# Designing a nanobody against an MmyB-like regulator

The target is the MmyB-like transcription regulator ligand binding domain-containing protein from Bifidobacterium.

Target sequence: MEFQPMIHPRIHRTHPDIDQQDILEVWRNALVSAPVINSQGSRKVWLTLGFDGQGRLMELASVNDDARLWMVFHAMTPPSRKTLREFLTRGRD

Starting nanobody, numbered sequentially: QVQLQESGGGLVQPGGSLRLSCAASGDISSAVVMGWYRQSPGKQRELVATITRDGSTYHVYSVKGRFTISRENAKNAWYLQMNSLKPEDTGVYYCHAYGITNEESWGQGTQVTVSS

The predicted pose of the binder on its target:
Amino acid sequence: MEFQPMIHPRIHRTHPDIDQQDILEVWRNALVSAPVINSQGSRKVWLTLGFDGQGRLMELASVNDDARLWMVFHAMTPPSRKTLREFLTRGRD
Amino acid sequence: QVQLQESGGGLVQPGGSLRLSCAASGDISSAVVMGWYRQSPGKQRELVATITRDGSTYHVYSVKGRFTISRENAKNAWYLQMNSLKPEDTGVYYCHAYGITNEESWGQGTQVTVSS
Repeated sequence: MEFQPMIHPRIHRTHPDIDQQDILEVWRNALVSAPVINSQGSRKVWLTLGFDGQGRLMELASVNDDARLWMVFHAMTPPSRKTLREFLTRGRD
Repeated sequence: QVQLQESGGGLVQPGGSLRLSCAASGDISSAVVMGWYRQSPGKQRELVATITRDGSTYHVYSVKGRFTISRENAKNAWYLQMNSLKPEDTGVYYCHAYGITNEESWGQGTQVTVSS
């Protein structure tokens, strides 16, 4: 992803083992990103999988108000089953 | 139960090439991320490259442009093409699969040695 996102400060407060640098590493080195199927409201939610600098597989959720303004509002490691299933079903086979 | 087996390792001179293969037995229909790790002497195991089922790939900076991960859709197999090999690429290479319930499967490893 080309632009550095804003990161919601609540993420670290609720997940003390995930800091801003961990999230930025996942963002810069995103393995795969996709919009949430059946998004509702004025913003699309994007799910991202990637590895942080510690080798943990992490999921991020983000929104974009403008093509250049990204906000990461959720981060979780290991990823949820729902997120992993989303990317399993997107396979080309 | 998934079992992974690597092949293709060996001894090669600097600048040479090797192609590693990972063959999976059993049901890998739940695997979301497939990949390769390596462990150099005296170091911890580190990620090298990954591929998702939709074909998206990731390569760590130290191998980008030299190594290419790929998968074969008709087989439960994925590969690591290693070109322009350097002595620092020496290590044991492990194939890896990450499943939908966060389960991980590992191969036994194949030795890659880059030395003149």

All structures here, and the effect of every sequence change, come from computational prediction rather than measurement.

## The CDR2 loop

The binder's Ser56 only grazes the target's strand residues Leu31 and Val32. Could Ser56 to Asn weaken the interaction?

Unlikely; predicted binding stays similar, so the starting design remains the reference, the design each mutant is built from and compared with. Asn grazes the same residues. This peripheral position probably accommodates either small polar side chain.

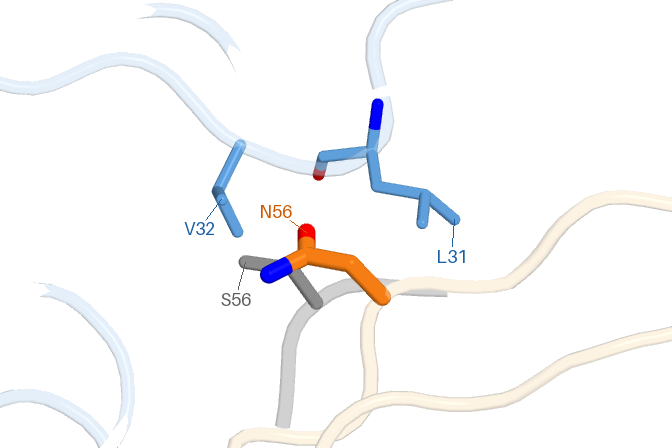
Ser56 to Asn beside target Leu31 and Val32, with the old side chain gray, the new one orange and target residues blue. These views use one predicted model apiece and draw its polar contacts as dashes; only those that persist from model to model count as bonds in the text.

The binder's Arg53 rests against target Leu88 and forms a salt bridge with target Asp93, while its neighbor Asp54 skims the target's Val32, Arg90, Gly91 and Arg92. Does a mutant combining Arg53 to Trp and Asp54 to Ile retain, exceed or fall short of the reference's binding?

It is predicted to fall short and is dropped. Its placement on the target is too uncertain to read contacts from. Two hydrophobic side chains may suit this charged stretch poorly, but their effects cannot be separated.

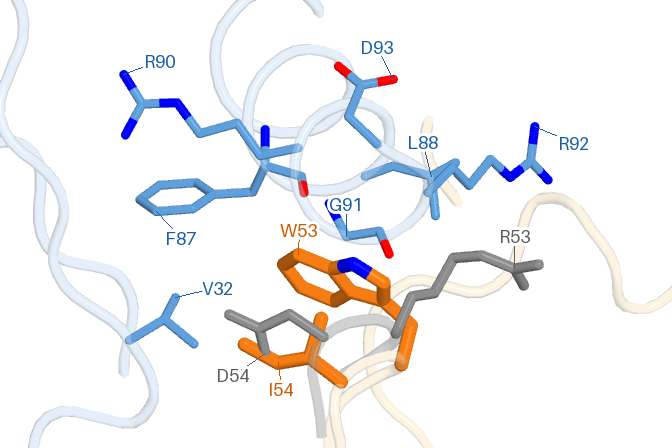
Arg53 to Trp and Asp54 to Ile near target Leu88, Arg90 and Asp93.

The binder's Thr52 lies against the target's Val32. Is Thr52 to Ile bad news for binding?

No, good news: predicted binding rises, and this mutant becomes the reference. Ile keeps the Val32 contact, while target Leu31 now meets the binder's Thr50 instead of its Val33. Ile branches like Thr but has no hydroxyl and more hydrocarbon, which probably suits this nonpolar strand.

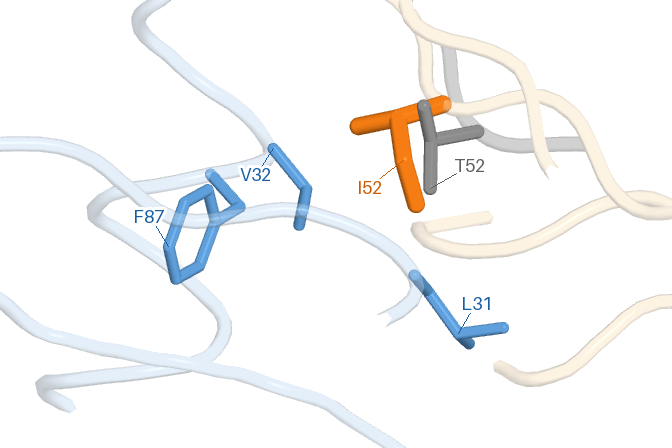
Thr52 to Ile with target Leu31, Val32 and Phe87.

## CDR3 and the target's helix

The binder's Ile100 nestles against Arg81, Leu84 and Arg85 on a target helix. Does the Ile100 to Val mutant lose affinity?

No, predicted affinity is preserved, and the reference stands. Val touches Leu84, Arg85 and Leu88, while the binder's Thr101 takes over the Arg81 contact. A shorter branched side chain apparently fits about as well.

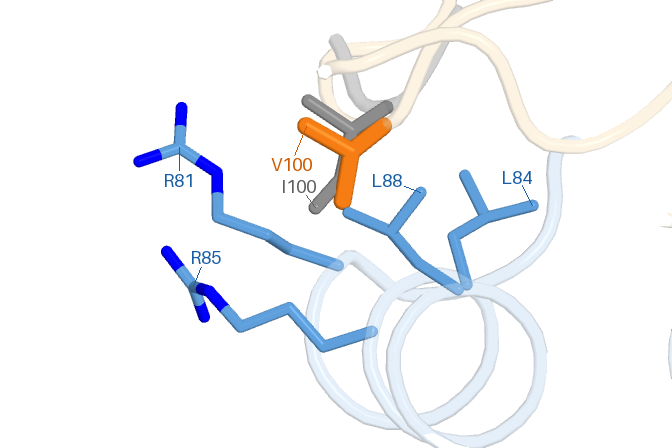
Ile100 to Val against target Arg81, Leu84, Arg85 and Leu88.

Could Ile100 to Met, at that same contact with target Arg81, Leu84 and Arg85, weaken the interaction?

Yes, it is predicted to weaken it greatly, so Ile stays. Met keeps those contacts and reaches Leu88, but the binder's Tyr58 loses a hydrogen bond to target Asn29. Unlike compact Ile and Val, the long, flexible Met may shift how the nanobody sits. Touching more residues need not mean a better fit.

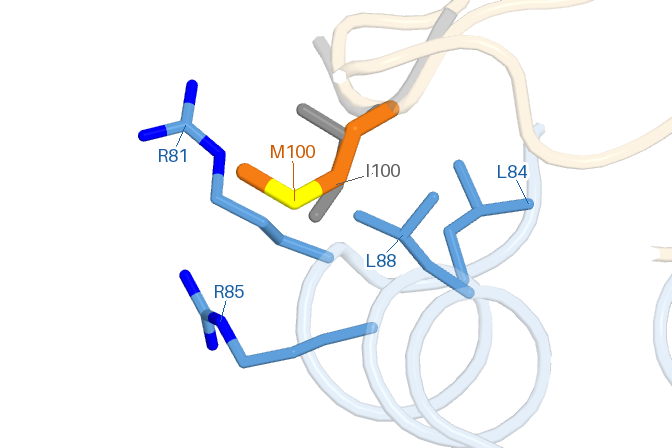
Ile100 to Met against target Arg81, Leu84, Arg85 and Leu88.

Also in CDR3, Tyr98 leans on the target's strand residue Leu57. How does the Tyr98 to Ile mutant compare with the reference in binding?

It falls short in the prediction and is set aside. Ile still touches Leu57, so the contacts alone do not explain the loss. A broad aromatic ring may cover this surface better than a small aliphatic group.

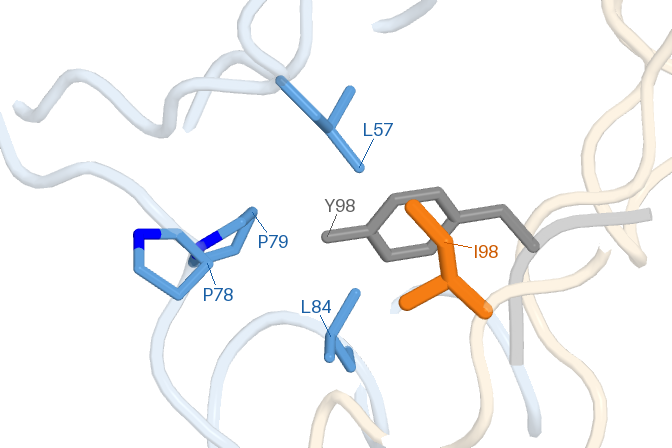
Tyr98 to Ile near target Leu57, Pro78, Pro79 and Leu84.

## Around target Leu88 and Pro78

In the current reference, the binder's Arg53 lies along target Leu88. Does Arg53 to Lys spell trouble for binding?

No, the predicted effect is neutral, and Arg is kept. Lys makes the same contact, suggesting that Arg's guanidinium group is not essential here.

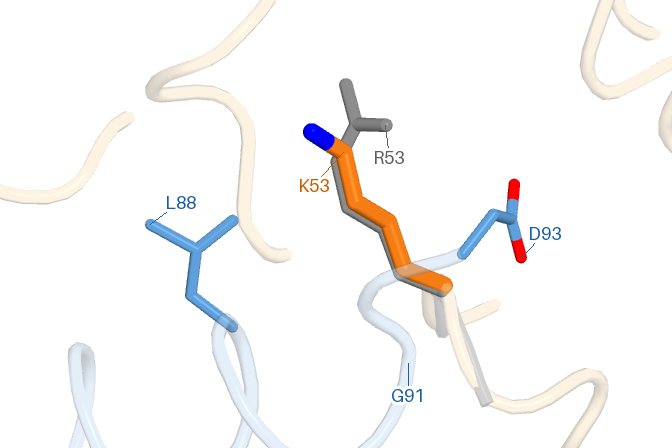
Arg53 to Lys near target Leu88, Gly91 and Asp93.

The binder's Tyr98 touches target Leu57, and its Asn102 sits against Pro78 in a target loop. Does a mutant with Tyr98 to Ile and Asn102 to Val lose affinity?

Yes, a great deal of predicted affinity is lost, and neither substitution is kept. No reliable binding arrangement emerges. Ile98 alone costs less, which implicates Val102 in the extra loss. In the starting design Asn102 hydrogen-bonds to the backbone of target Pro79, something Val's side chain cannot do.

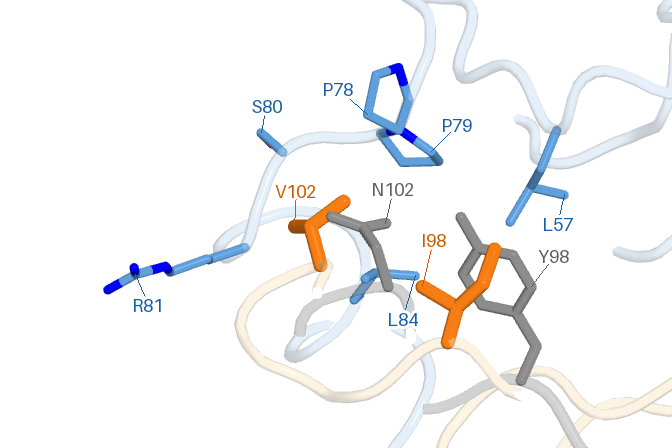
Asn102 to Val and Tyr98 to Ile near target Leu57, Pro78 and Pro79.

Could Arg53 to Leu together with Asn102 to Trp, replacing the binder residues that touch target Leu88 and Pro78 respectively, weaken the interaction?

Yes, the predicted weakening is severe, and the reference is unchanged. The complex is too uncertain to interpret. Bulky Trp may crowd the proline loop, but Leu53 could also contribute.

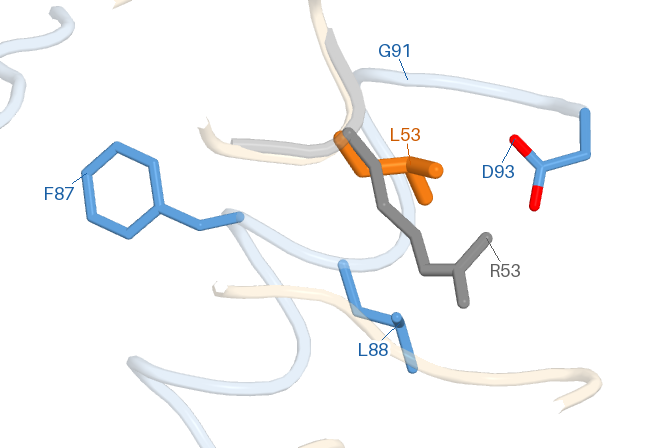
Arg53 to Leu near target Phe87, Leu88 and Asp93, with the mutant laid onto the earlier design's pose.

The binder's Ile100 meets target Arg81, Leu84 and Arg85, and Asn102 meets target Pro78. With Ile100 to Val and Asn102 to Ser, is the reference's binding matched, exceeded or missed?

Predicted binding misses by a wide margin, and the mutant is discarded. It has no dependable placement on the target. Since Val100 alone is neutral, the loss points to Ser102, at least in this pairing. Polarity may not be enough: Asn's length and amide group probably matter too.

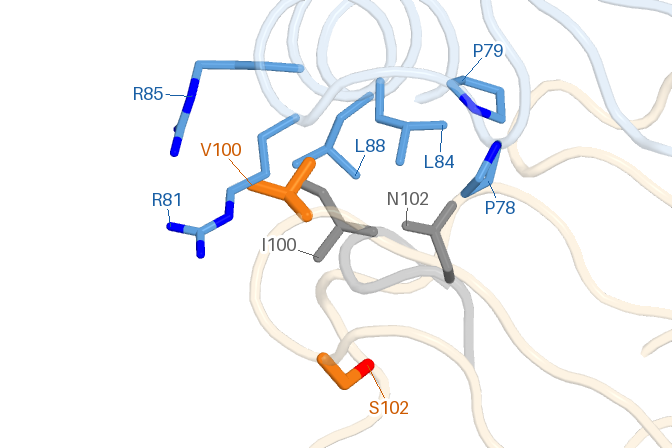
Ile100 to Val and Asn102 to Ser near target Pro78, Pro79, Arg81 and Leu84.

## CDR1 and the flanks of CDR2

Tyr58, in the binder's CDR2, hydrogen-bonds to the target's loop residue Asn29 and lies across both it and Leu31. Is Tyr58 to Pro bad for binding?

Yes, predicted binding suffers, so Tyr stays. Pro makes no consistent target contact. The binder's Val33 and His59 now touch Leu31 while Thr50 leaves it, and the binder's Val32 loses target Leu88. Removing the ring and hydroxyl while constraining the backbone seems to unsettle the wider interface.

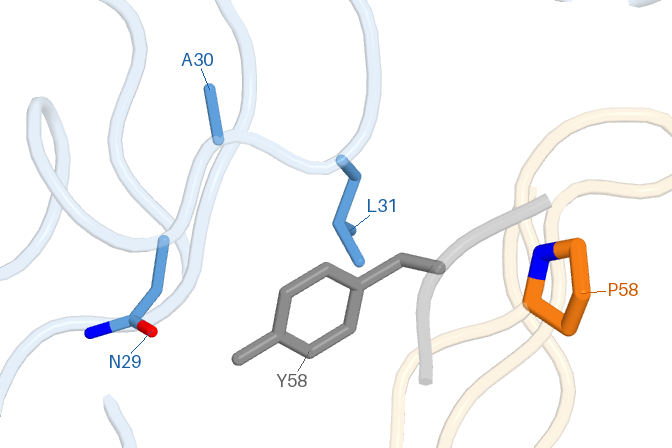
Tyr58 to Pro beside target Asn29, Ala30 and Leu31.

The binder's own Val32, in CDR1, fits against Leu84 and Leu88 on the target helix. Does the Val32 to Ile mutant lose affinity?

Yes, predicted affinity drops sharply, and Val is retained. The mutant cannot be placed with confidence, so the cause is uncertain. The fit against the leucines may be too snug for even one extra carbon.

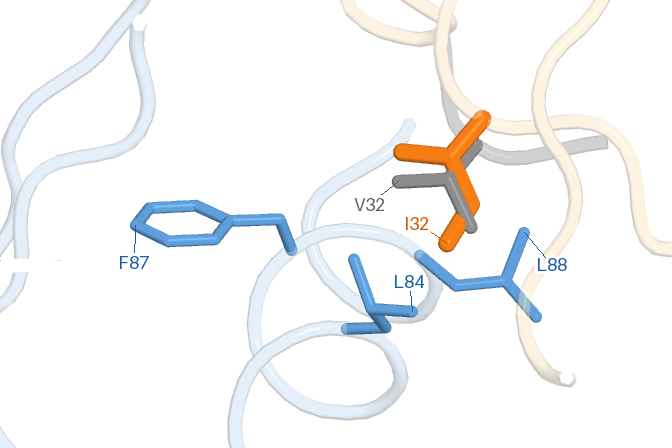
Binder Val32 to Ile near target Leu84, Phe87 and Leu88.

The binder's Ser29, in CDR1, brushes target Leu88, and its Asp54 now contacts target Arg90. Could Ser29 to Ala plus Asp54 to Asn weaken the interaction?

Yes, it likely weakens it greatly, and both are dropped. The prediction offers no trustworthy complex. Removing a negative charge beside Arg90 is a plausible cause, though a part for Ala29 cannot be excluded.

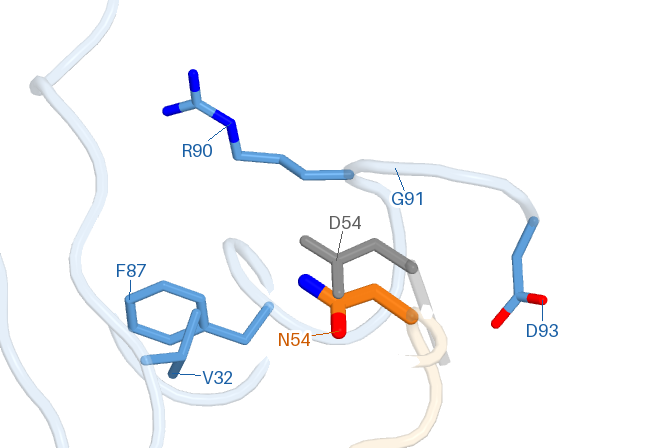
Asp54 to Asn near target Val32, Arg90 and Gly91.

## The target's strands and neighboring helix

The binder's Ser29 lightly touches target Leu88, and Tyr98 rests on target Leu57. Does a mutant with Ser29 to Arg and Tyr98 to Trp equal, surpass or trail the reference?

It surpasses it in predicted binding and becomes the reference, carrying Ile52 along. Arg29 still only brushes Leu88, whereas Trp98 spans target Phe51 as well as Leu57. A larger ring on this hydrophobic patch would fit with the poorer result for Ile98, but neither substitution is tested alone.

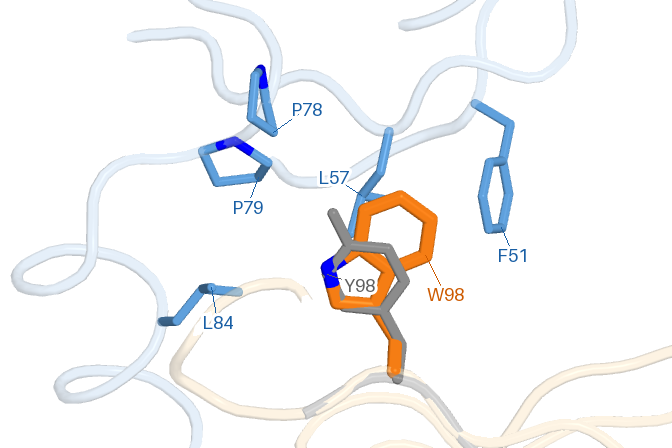
Tyr98 to Trp with target Phe51, Leu57 and Pro78.

The binder's Tyr58 still hydrogen-bonds to target Asn29 and covers Asn29 and Leu31. Is Tyr58 to Leu a setback for binding?

Yes, a large one in the prediction, and Tyr is kept. Leu touches both residues, and the binder's Val33 regains Leu31, but the hydrogen bond is gone. As with Pro, the missing aromatic ring and hydroxyl probably explain the loss.

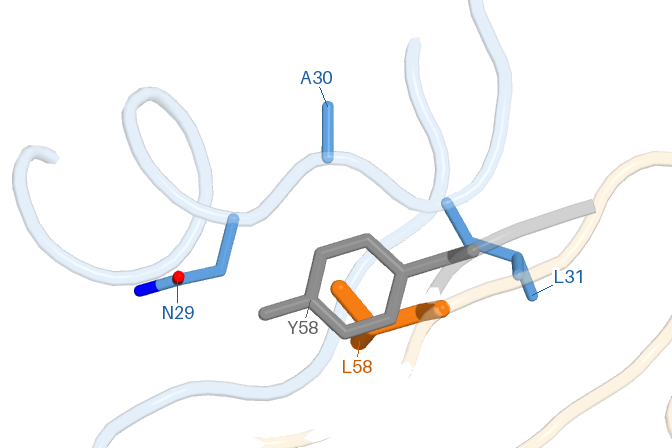
Tyr58 to Leu beside target Asn29, Ala30 and Leu31.

In this reference, the binder's Arg53 touches target Leu88 and Gly91 and forms a salt bridge with Asp93, while Gly99 in CDR3 skims target Leu84. Does a mutant with Arg53 to Ala and Gly99 to Leu lose affinity?

No, it gains predicted affinity and becomes the reference. Ala53 keeps only Leu88, Leu99 still just skims Leu84, and the binder's Ile52 gains target Leu31. Asp93 loses its salt bridges to both Arg53 and the binder's framework Arg71, so these appear dispensable. Ala may let CDR2 settle closer, or Leu may stiffen CDR3; the contacts do not decide between them.

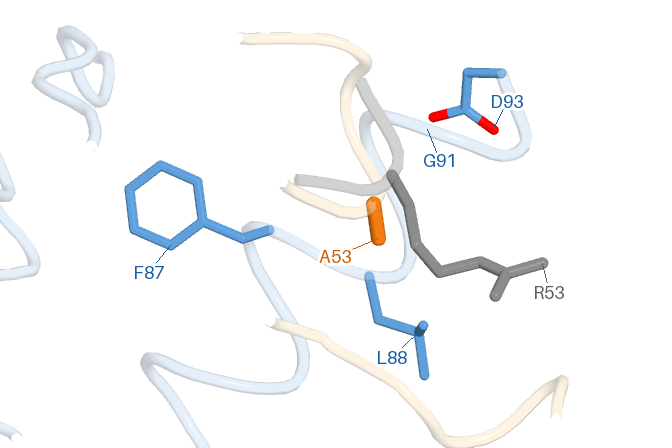
Arg53 to Ala near target Phe87, Leu88, Gly91 and Asp93.

## What this target wants from a binder

The best design carries Ser29 to Arg, Thr52 to Ile, Arg53 to Ala, Tyr98 to Trp and Gly99 to Leu. Its modelled interface is confident, and its predicted binding is far better than the starting nanobody's.

Final sequence: QVQLQESGGGLVQPGGSLRLSCAASGDIRSAVVMGWYRQSPGKQRELVATIIADGSTYHVYSVKGRFTISRENAKNAWYLQMNSLKPEDTGVYYCHAWLITNEESWGQGTQVTVSS

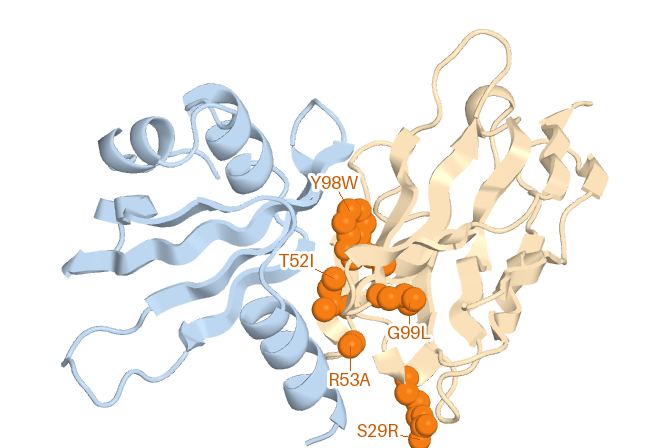
The final complex, with the target pale blue, the binder pale orange and side chains that differ from the start as orange spheres.

The predictions favor hydrophobic side chains of well-matched size. Against the target helix around Leu84 and Leu88, they prefer Val at binder position 32 and Ile or Val at 100. They favor Ile at 52, which in the final design touches target Leu31, Val32 and Phe87, and an aromatic ring at 98, where Trp covers target Phe51 and Leu57. Position 53 needs no positive charge, at least alongside Leu99.

They also favor keeping the binder's polar anchors: Tyr58, hydrogen-bonded to target Asn29, and Asn102, hydrogen-bonded to the backbone of target Pro79. Asp54, which forms a salt bridge with target Arg90 in the final design, also looks worth keeping, although it is only ever changed in pairs.

The predictions argue against Ile at binder position 32, Met at 100, Ile at 98, and Pro or Leu at 58, and every mutant that replaces Asp54 or Asn102 is expected to bind less well.